Substitutions in a minibinder against a Flavobacterium DUF4468 protein

The target was a DUF4468 domain-containing protein from Flavobacterium.

Target sequence: MQKVFSLLCFFIIFTGHAQAPVLELTPKGFDAVEGTIPTTANEKLIELSKMWAAETNLRIKGYDASNVTSNSMVISAFKKNAFFLRNKGETFNYNIAYSMKLSFHGNYYSLHFVVNDIYTANDVIVKYKLPDYFDNDGDLKDGYDTLKPSLERSVNEIVRSYHNFLVNYR

Starting binder: MSLHKQAKEIVAEVFEEELTEEEQDYANFEVHEKKKVVVIRVKNEAIAEKLKDRMEERIKKELGNVEVKVMTFEESRAYMFWLIDQ

Modelled complex:
Amino acid sequence: MQKVFSLLCFFIIFTGHAQAPVLELTPKGFDAVEGTIPTTANEKLIELSKMWAAETNLRIKGYDASNVTSNSMVISAFKKNAFFLRNKGETFNYNIAYSMKLSFHGNYYSLHFVVNDIYTANDVIVKYKLPDYFDNDGDLKDGYDTLKPSLERSVNEIVRSYHNFLVNYR
Amino acid sequence: MSLHKQAKEIVAEVFEEELTEEEQDYANFEVHEKKKVVVIRVKNEAIAEKLKDRMEERIKKELGNVEVKVMTFEESRAYMFWLIDQ
């Protein structure tokens, strides 16, 4: 009984510390966030992050890992159907090219999620960048109401996947 | 220049030469920089066997002292976790 209880307490403690950060879209994009993780060597975190990218992006040309230092890196990839807009009852899906700019601090990481480019469902580049969808008051312009909730859902799905990979990779 | 960046172009070229478009949807790679290992990751054993000799030849020719493994996604996951834990 006590040996099993001690094992369960150990797992509960790790899962209690393992919540992924939540990202919110503002007119300036996403602010950097921090994720708390079990203490892990920075070199190992770099290798795990590359592995997560390869696990998540099954086609070789769909991702990249760049600007690698002893404690930082950038993962770049594409997300199909990252957000949608509605026009006259019709749904139009959009894809994004993004970067995850990461820095590692042993027991936490810093993550800056950057939307680099927006594409139509047919992969035609969209001239607008994220700030262009907001008015001067910081509200979404008329016709773009679904942008924030749908893009936030996609981005938080990606970040949650990454966080859970770092916490649970064993 | 990182091993990941150096290997990616070579691996992508071999994929384009040897795999169908559908097979390429489930083909990537990963590397361990310090241990100098390149792991080619594909959907199944038959594809892995098809690529093994060509991939090893091309990567070693261009990059030299590098160990090359060609395996399924499931095999590569276990292998990469083991490498990372070494």

All structures and binding effects described here came from computational prediction, not from laboratory measurement.

The first trial, F73N, was predicted to destabilize the complex greatly. In the binder's fourth helix, Phe73 had rested against the target's Leu58, whereas asparagine found no lasting partner. A short, polar side chain was probably a poor cover for that exposed leucine. The starting design remained the incumbent.

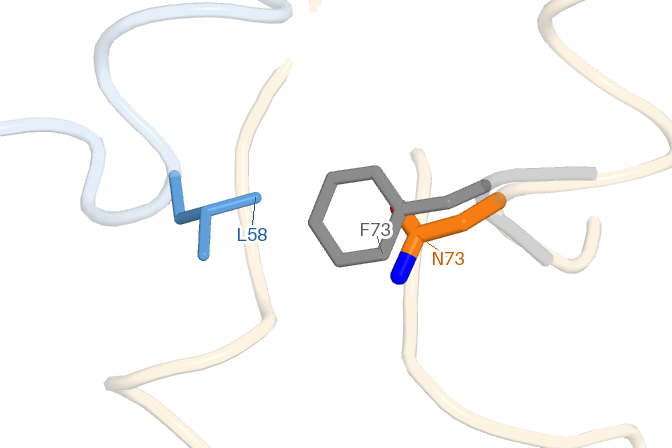
F73N beside target Leu58, with the old side chain in gray, the new one in orange and target residues in blue. Throughout, dashed lines are the polar contacts of just the one model drawn; the text counts only contacts that most of the models share.

N28Q also brought a large predicted destabilization. Asn28, in the binder's first strand, had hydrogen-bonded to the target backbone at Ala54 and Asn57 while nestling against Leu58, Ile60 and Tyr63. Glutamine bonded to Asn57 and Arg59 instead, and the neighboring binder residues Ala27 and Phe29 lost backbone bonds to target Leu58 and Tyr63. One extra methylene apparently disturbed a close fit.

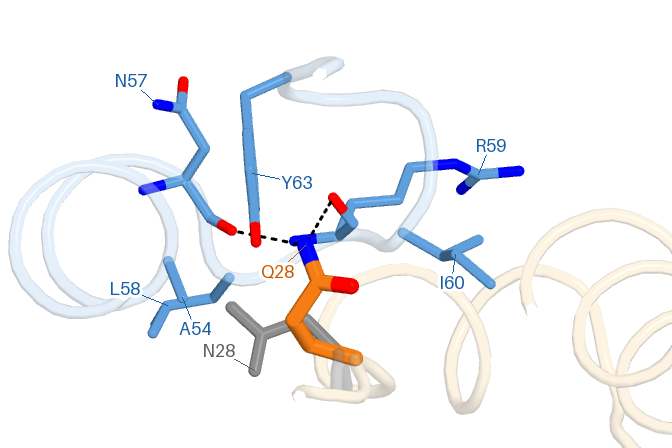
N28Q with target Ala54, Asn57, Leu58, Arg59, Ile60 and Tyr63.

E16G left predicted stability about the same, and the incumbent stayed. Glu16, in the binder's first helix, had formed a salt bridge with target Lys61, which glycine could not replace. The bridge seemed dispensable, as charge pairs exposed to water often are.

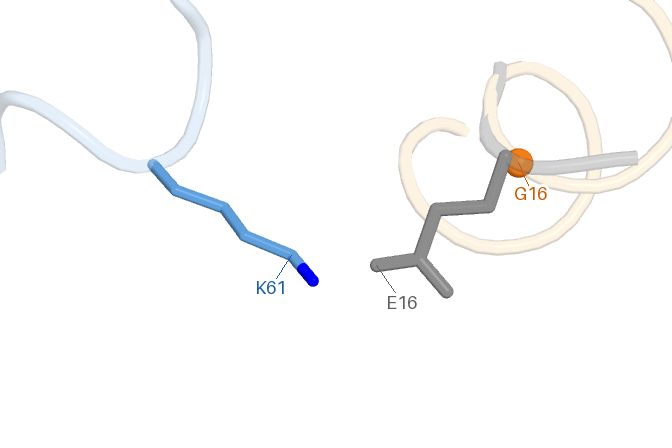
E16G with target Lys61.

With E30P, the complex was predicted to become far less stable. Glu30, in the first strand, had lain against target Lys50 and Met51 and hydrogen-bonded to the Met51 backbone. Proline touched only Ala54, and binder Ala27 lost its backbone bond to Leu58. Proline restricts the backbone and lacks an amide hydrogen, so it may have distorted the strand.

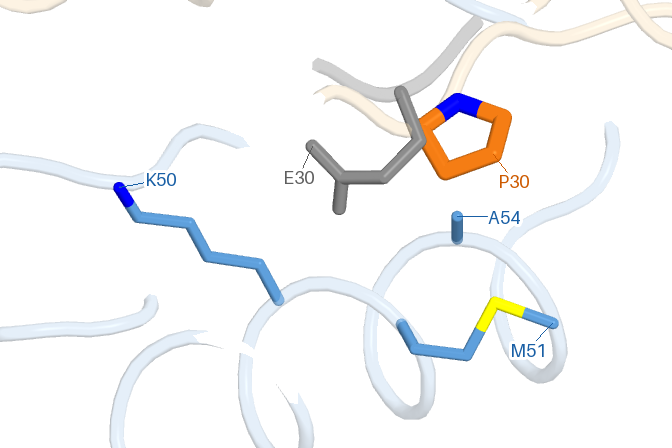
E30P with target Lys50, Met51 and Ala54.

H4F was predicted to stabilize the complex, and this design became the incumbent. His4, early in the first helix, had only grazed target Lys50, Tyr63, Asp64 and Ala65. Phenylalanine settled against the last three, which lie on a target strand, and binder Glu30 gained contact with Ala54. A larger, less polar ring probably buried this surface more effectively.

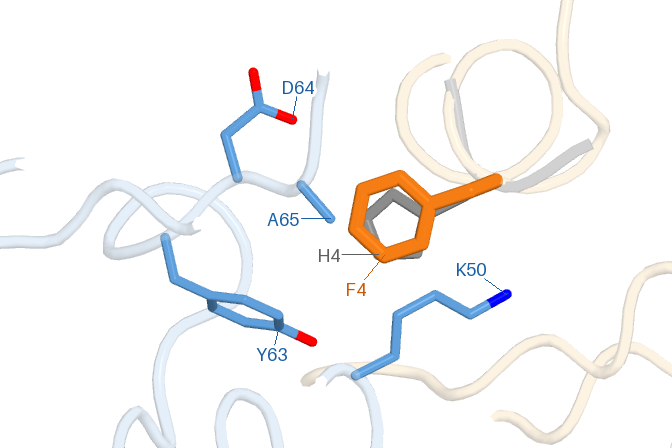
H4F with target Lys50, Tyr63, Asp64 and Ala65.

On that new background, F81I made little predicted difference and was not kept. Phe81, in the fourth helix, had contacted target Met51, Phe165, Tyr169 and Arg170. Isoleucine retained Met51 and Tyr169, while binder Ile84 picked up Met51 and binder Asp85 hydrogen-bonded to Tyr169. A smaller hydrophobic residue seemed sufficient, perhaps helped by those neighbors.

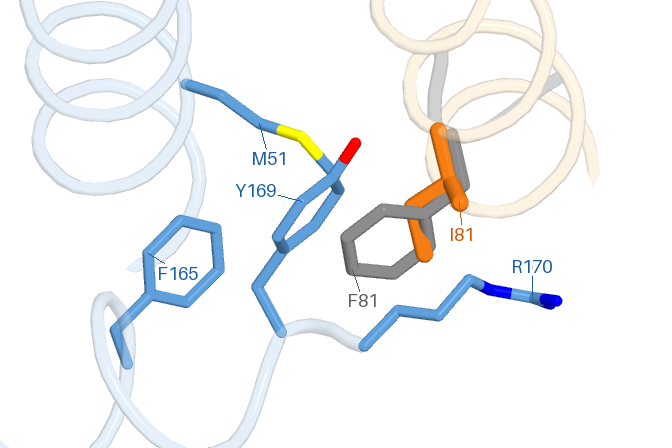
F81I with target Met51, Phe165, Tyr169 and Arg170.

F73V was predicted to destabilize the complex severely. Like asparagine, valine failed to keep the phenylalanine's contact with target Leu58, and binder Ala27 also lost its backbone bond to that residue. Being hydrophobic was evidently not enough, and valine was probably too short to span the gap.

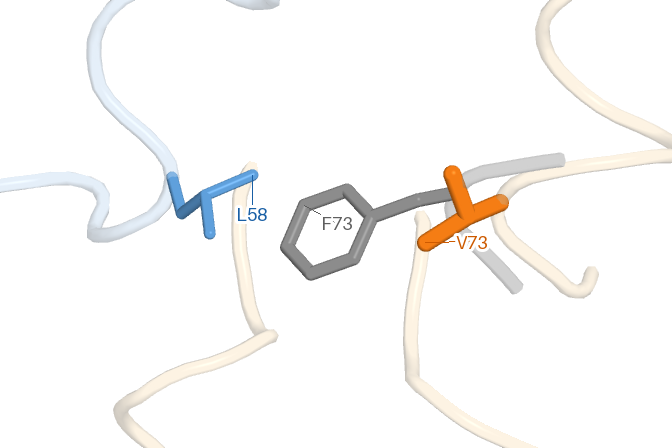
F73V with target Leu58.

A large predicted loss of stability followed R41Y. From the binder's second strand, Arg41 had leaned on target Ala54, hydrogen-bonded to its backbone and formed a salt bridge with Glu55. Tyrosine kept only the hydrogen bond, and binder Tyr26 and Ala27 lost contacts with Leu58. The site appeared to favor a flexible, positive side chain over a rigid, neutral ring.

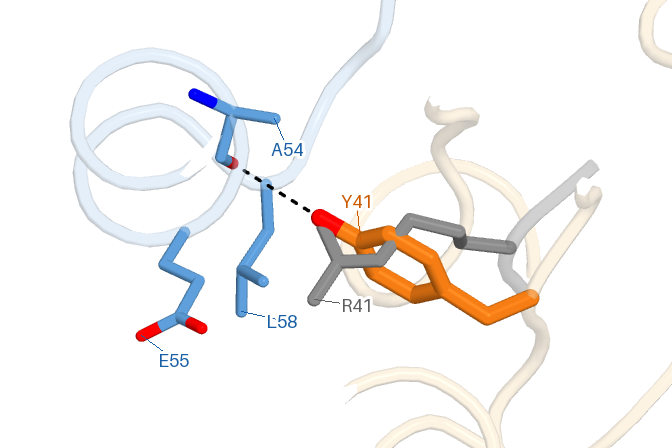
R41Y with target Ala54, Glu55 and Leu58.

N28L, too, was predicted to destabilize the complex strongly. Leucine touched target Ala54 and Leu58, but it could not make the asparagine's hydrogen bonds and gave up Ile60 and Tyr63. Glutamine had offered the amide at a different length, and leucine a similar size without the amide. Together they suggested that this position needed both.

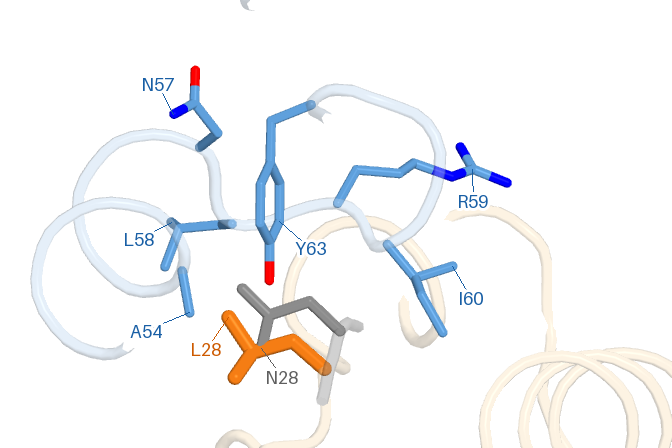
N28L with target Ala54, Asn57, Leu58, Arg59, Ile60 and Tyr63.

F4E left the complex far less stable in the prediction, so Phe4 stayed. Glutamate formed a salt bridge with target Lys50 but abandoned the ring's contacts with Tyr63, Asp64 and Ala65. The charge pair apparently could not repay the lost burial, and a carboxylate near the target's Asp64 may have added repulsion.

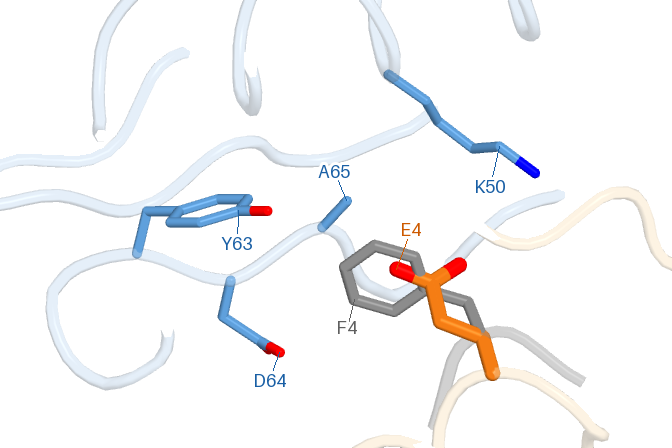
F4E with target Lys50, Tyr63, Asp64 and Ala65.

For A27L, the prediction was again a marked destabilization. Ala27, in the loop before the first strand, had made backbone-to-backbone hydrogen bonds with target Leu58 and Ile60. Leucine kept the bond to Leu58 alone, and binder Asn28 slipped away from Ile60 and Tyr63. Although the original bonds involved no side chain, extra bulk probably pushed the loop out of position.

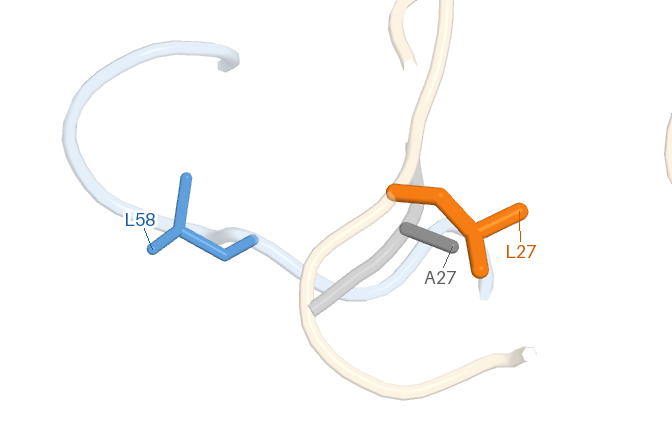
A27L with target Leu58.

R77Q was predicted to leave stability essentially unchanged and was not adopted. Arg77, in the fourth helix, had lain against target Met51 and Glu55 and formed a salt bridge with the latter. Glutamine preserved the packing and substituted a hydrogen bond. A neutral donor seemed adequate here, possibly because binder Arg41 could still offset the charge of Glu55.

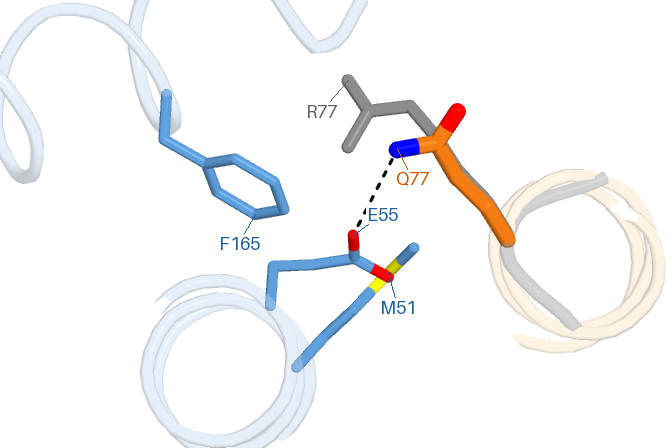
R77Q with target Met51, Glu55 and Phe165.

Nor did H32V appreciably alter predicted stability, so the incumbent held. His32, in the first strand, had rested on target Glu47, which valine only brushed, while binder Phe4 gained contact with Lys50. The histidine's contact probably contributed little.

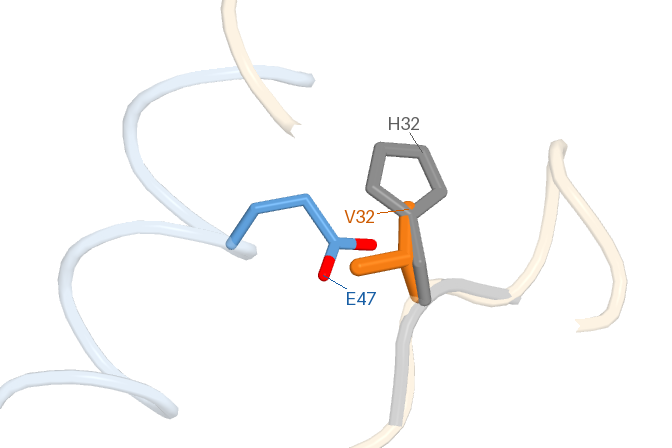
H32V with target Glu47.

F73L was close to neutral in the prediction, and Phe73 was retained. Leucine maintained the contact with target Leu58 that asparagine and valine had both lost. It extends one carbon farther than valine, which suggested that the position required nonpolar reach more than an aromatic ring.

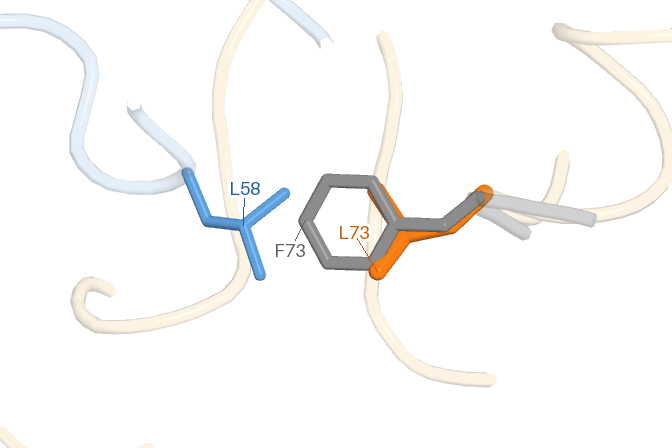
F73L with target Leu58.

E30Y was predicted to stabilize the complex, and it joined H4F in a new incumbent. In the preceding design, Glu30 had touched target Met51 and Ala54. Tyrosine lay against Lys50 and Met51 and hydrogen-bonded to Glu47, while binder Ile84 gained contact with Met51. Its ring probably covered the nonpolar parts of those helical side chains, with the hydroxyl able to donate to the acid. Unlike proline, it also suits a strand.

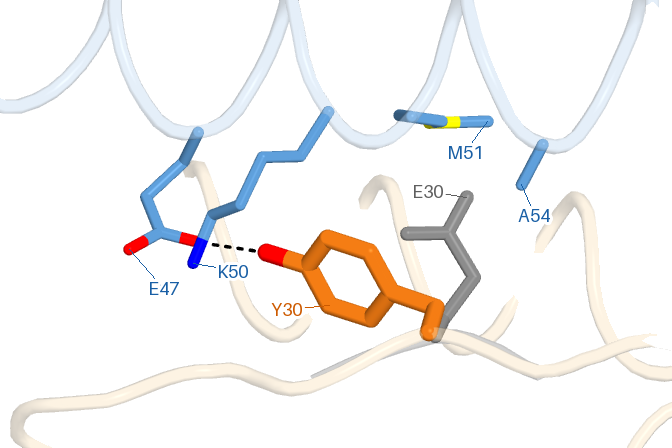
E30Y with target Glu47, Lys50, Met51 and Ala54.

H32N produced no clear change in predicted stability and was set aside. Asparagine only skimmed target Glu47 and Lys50, where histidine had rested on Glu47. Since polar asparagine and nonpolar valine were both tolerated, this position seemed peripheral to the interface.

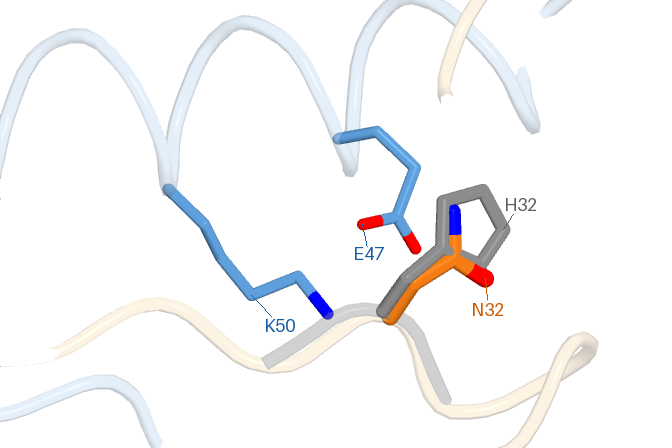
H32N with target Glu47 and Lys50.

The best design overall was therefore H4F/E30Y. It was predicted to form a far more stable complex than the starting binder, and its interface was modelled with confidence.

Final binder: MSLFKQAKEIVAEVFEEELTEEEQDYANFYVHEKKKVVVIRVKNEAIAEKLKDRMEERIKKELGNVEVKVMTFEESRAYMFWLIDQ

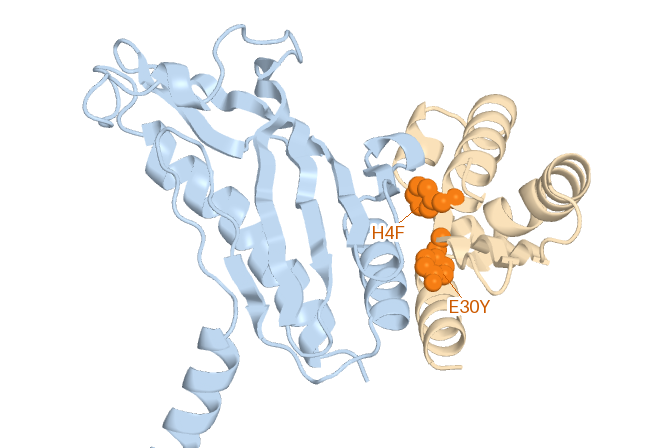
The whole final complex, with the target in pale blue, the binder in pale orange and the side chains that differ from the start as orange spheres.

For this target, the predictions favored a close fit around its stretch from Ala54 to Tyr63. On the binder, that meant a small alanine at position 27, asparagine at 28 to bond with the target backbone, arginine at 41 to pair with Glu55, and phenylalanine or leucine at 73 to reach Leu58. Binder Val11, Ala12 and Phe15 also surrounded target Ile60, although they were never varied.

Beside that core, the predictions favored aromatic side chains: phenylalanine at binder position 4, over the target strand around Asp64 and Ala65, and tyrosine at 30, across target Glu47, Lys50 and Met51. Binder positions 16 and 32 were permissive, 77 accepted a neutral hydrogen-bond donor, and 81 accepted a smaller hydrophobic residue. The changes to avoid, according to the predictions, were an acid at 4, bulk at 27, a longer or nonpolar side chain at 28, proline at 30, tyrosine at 41, and a residue at 73 too short or too polar to cover the target's Leu58.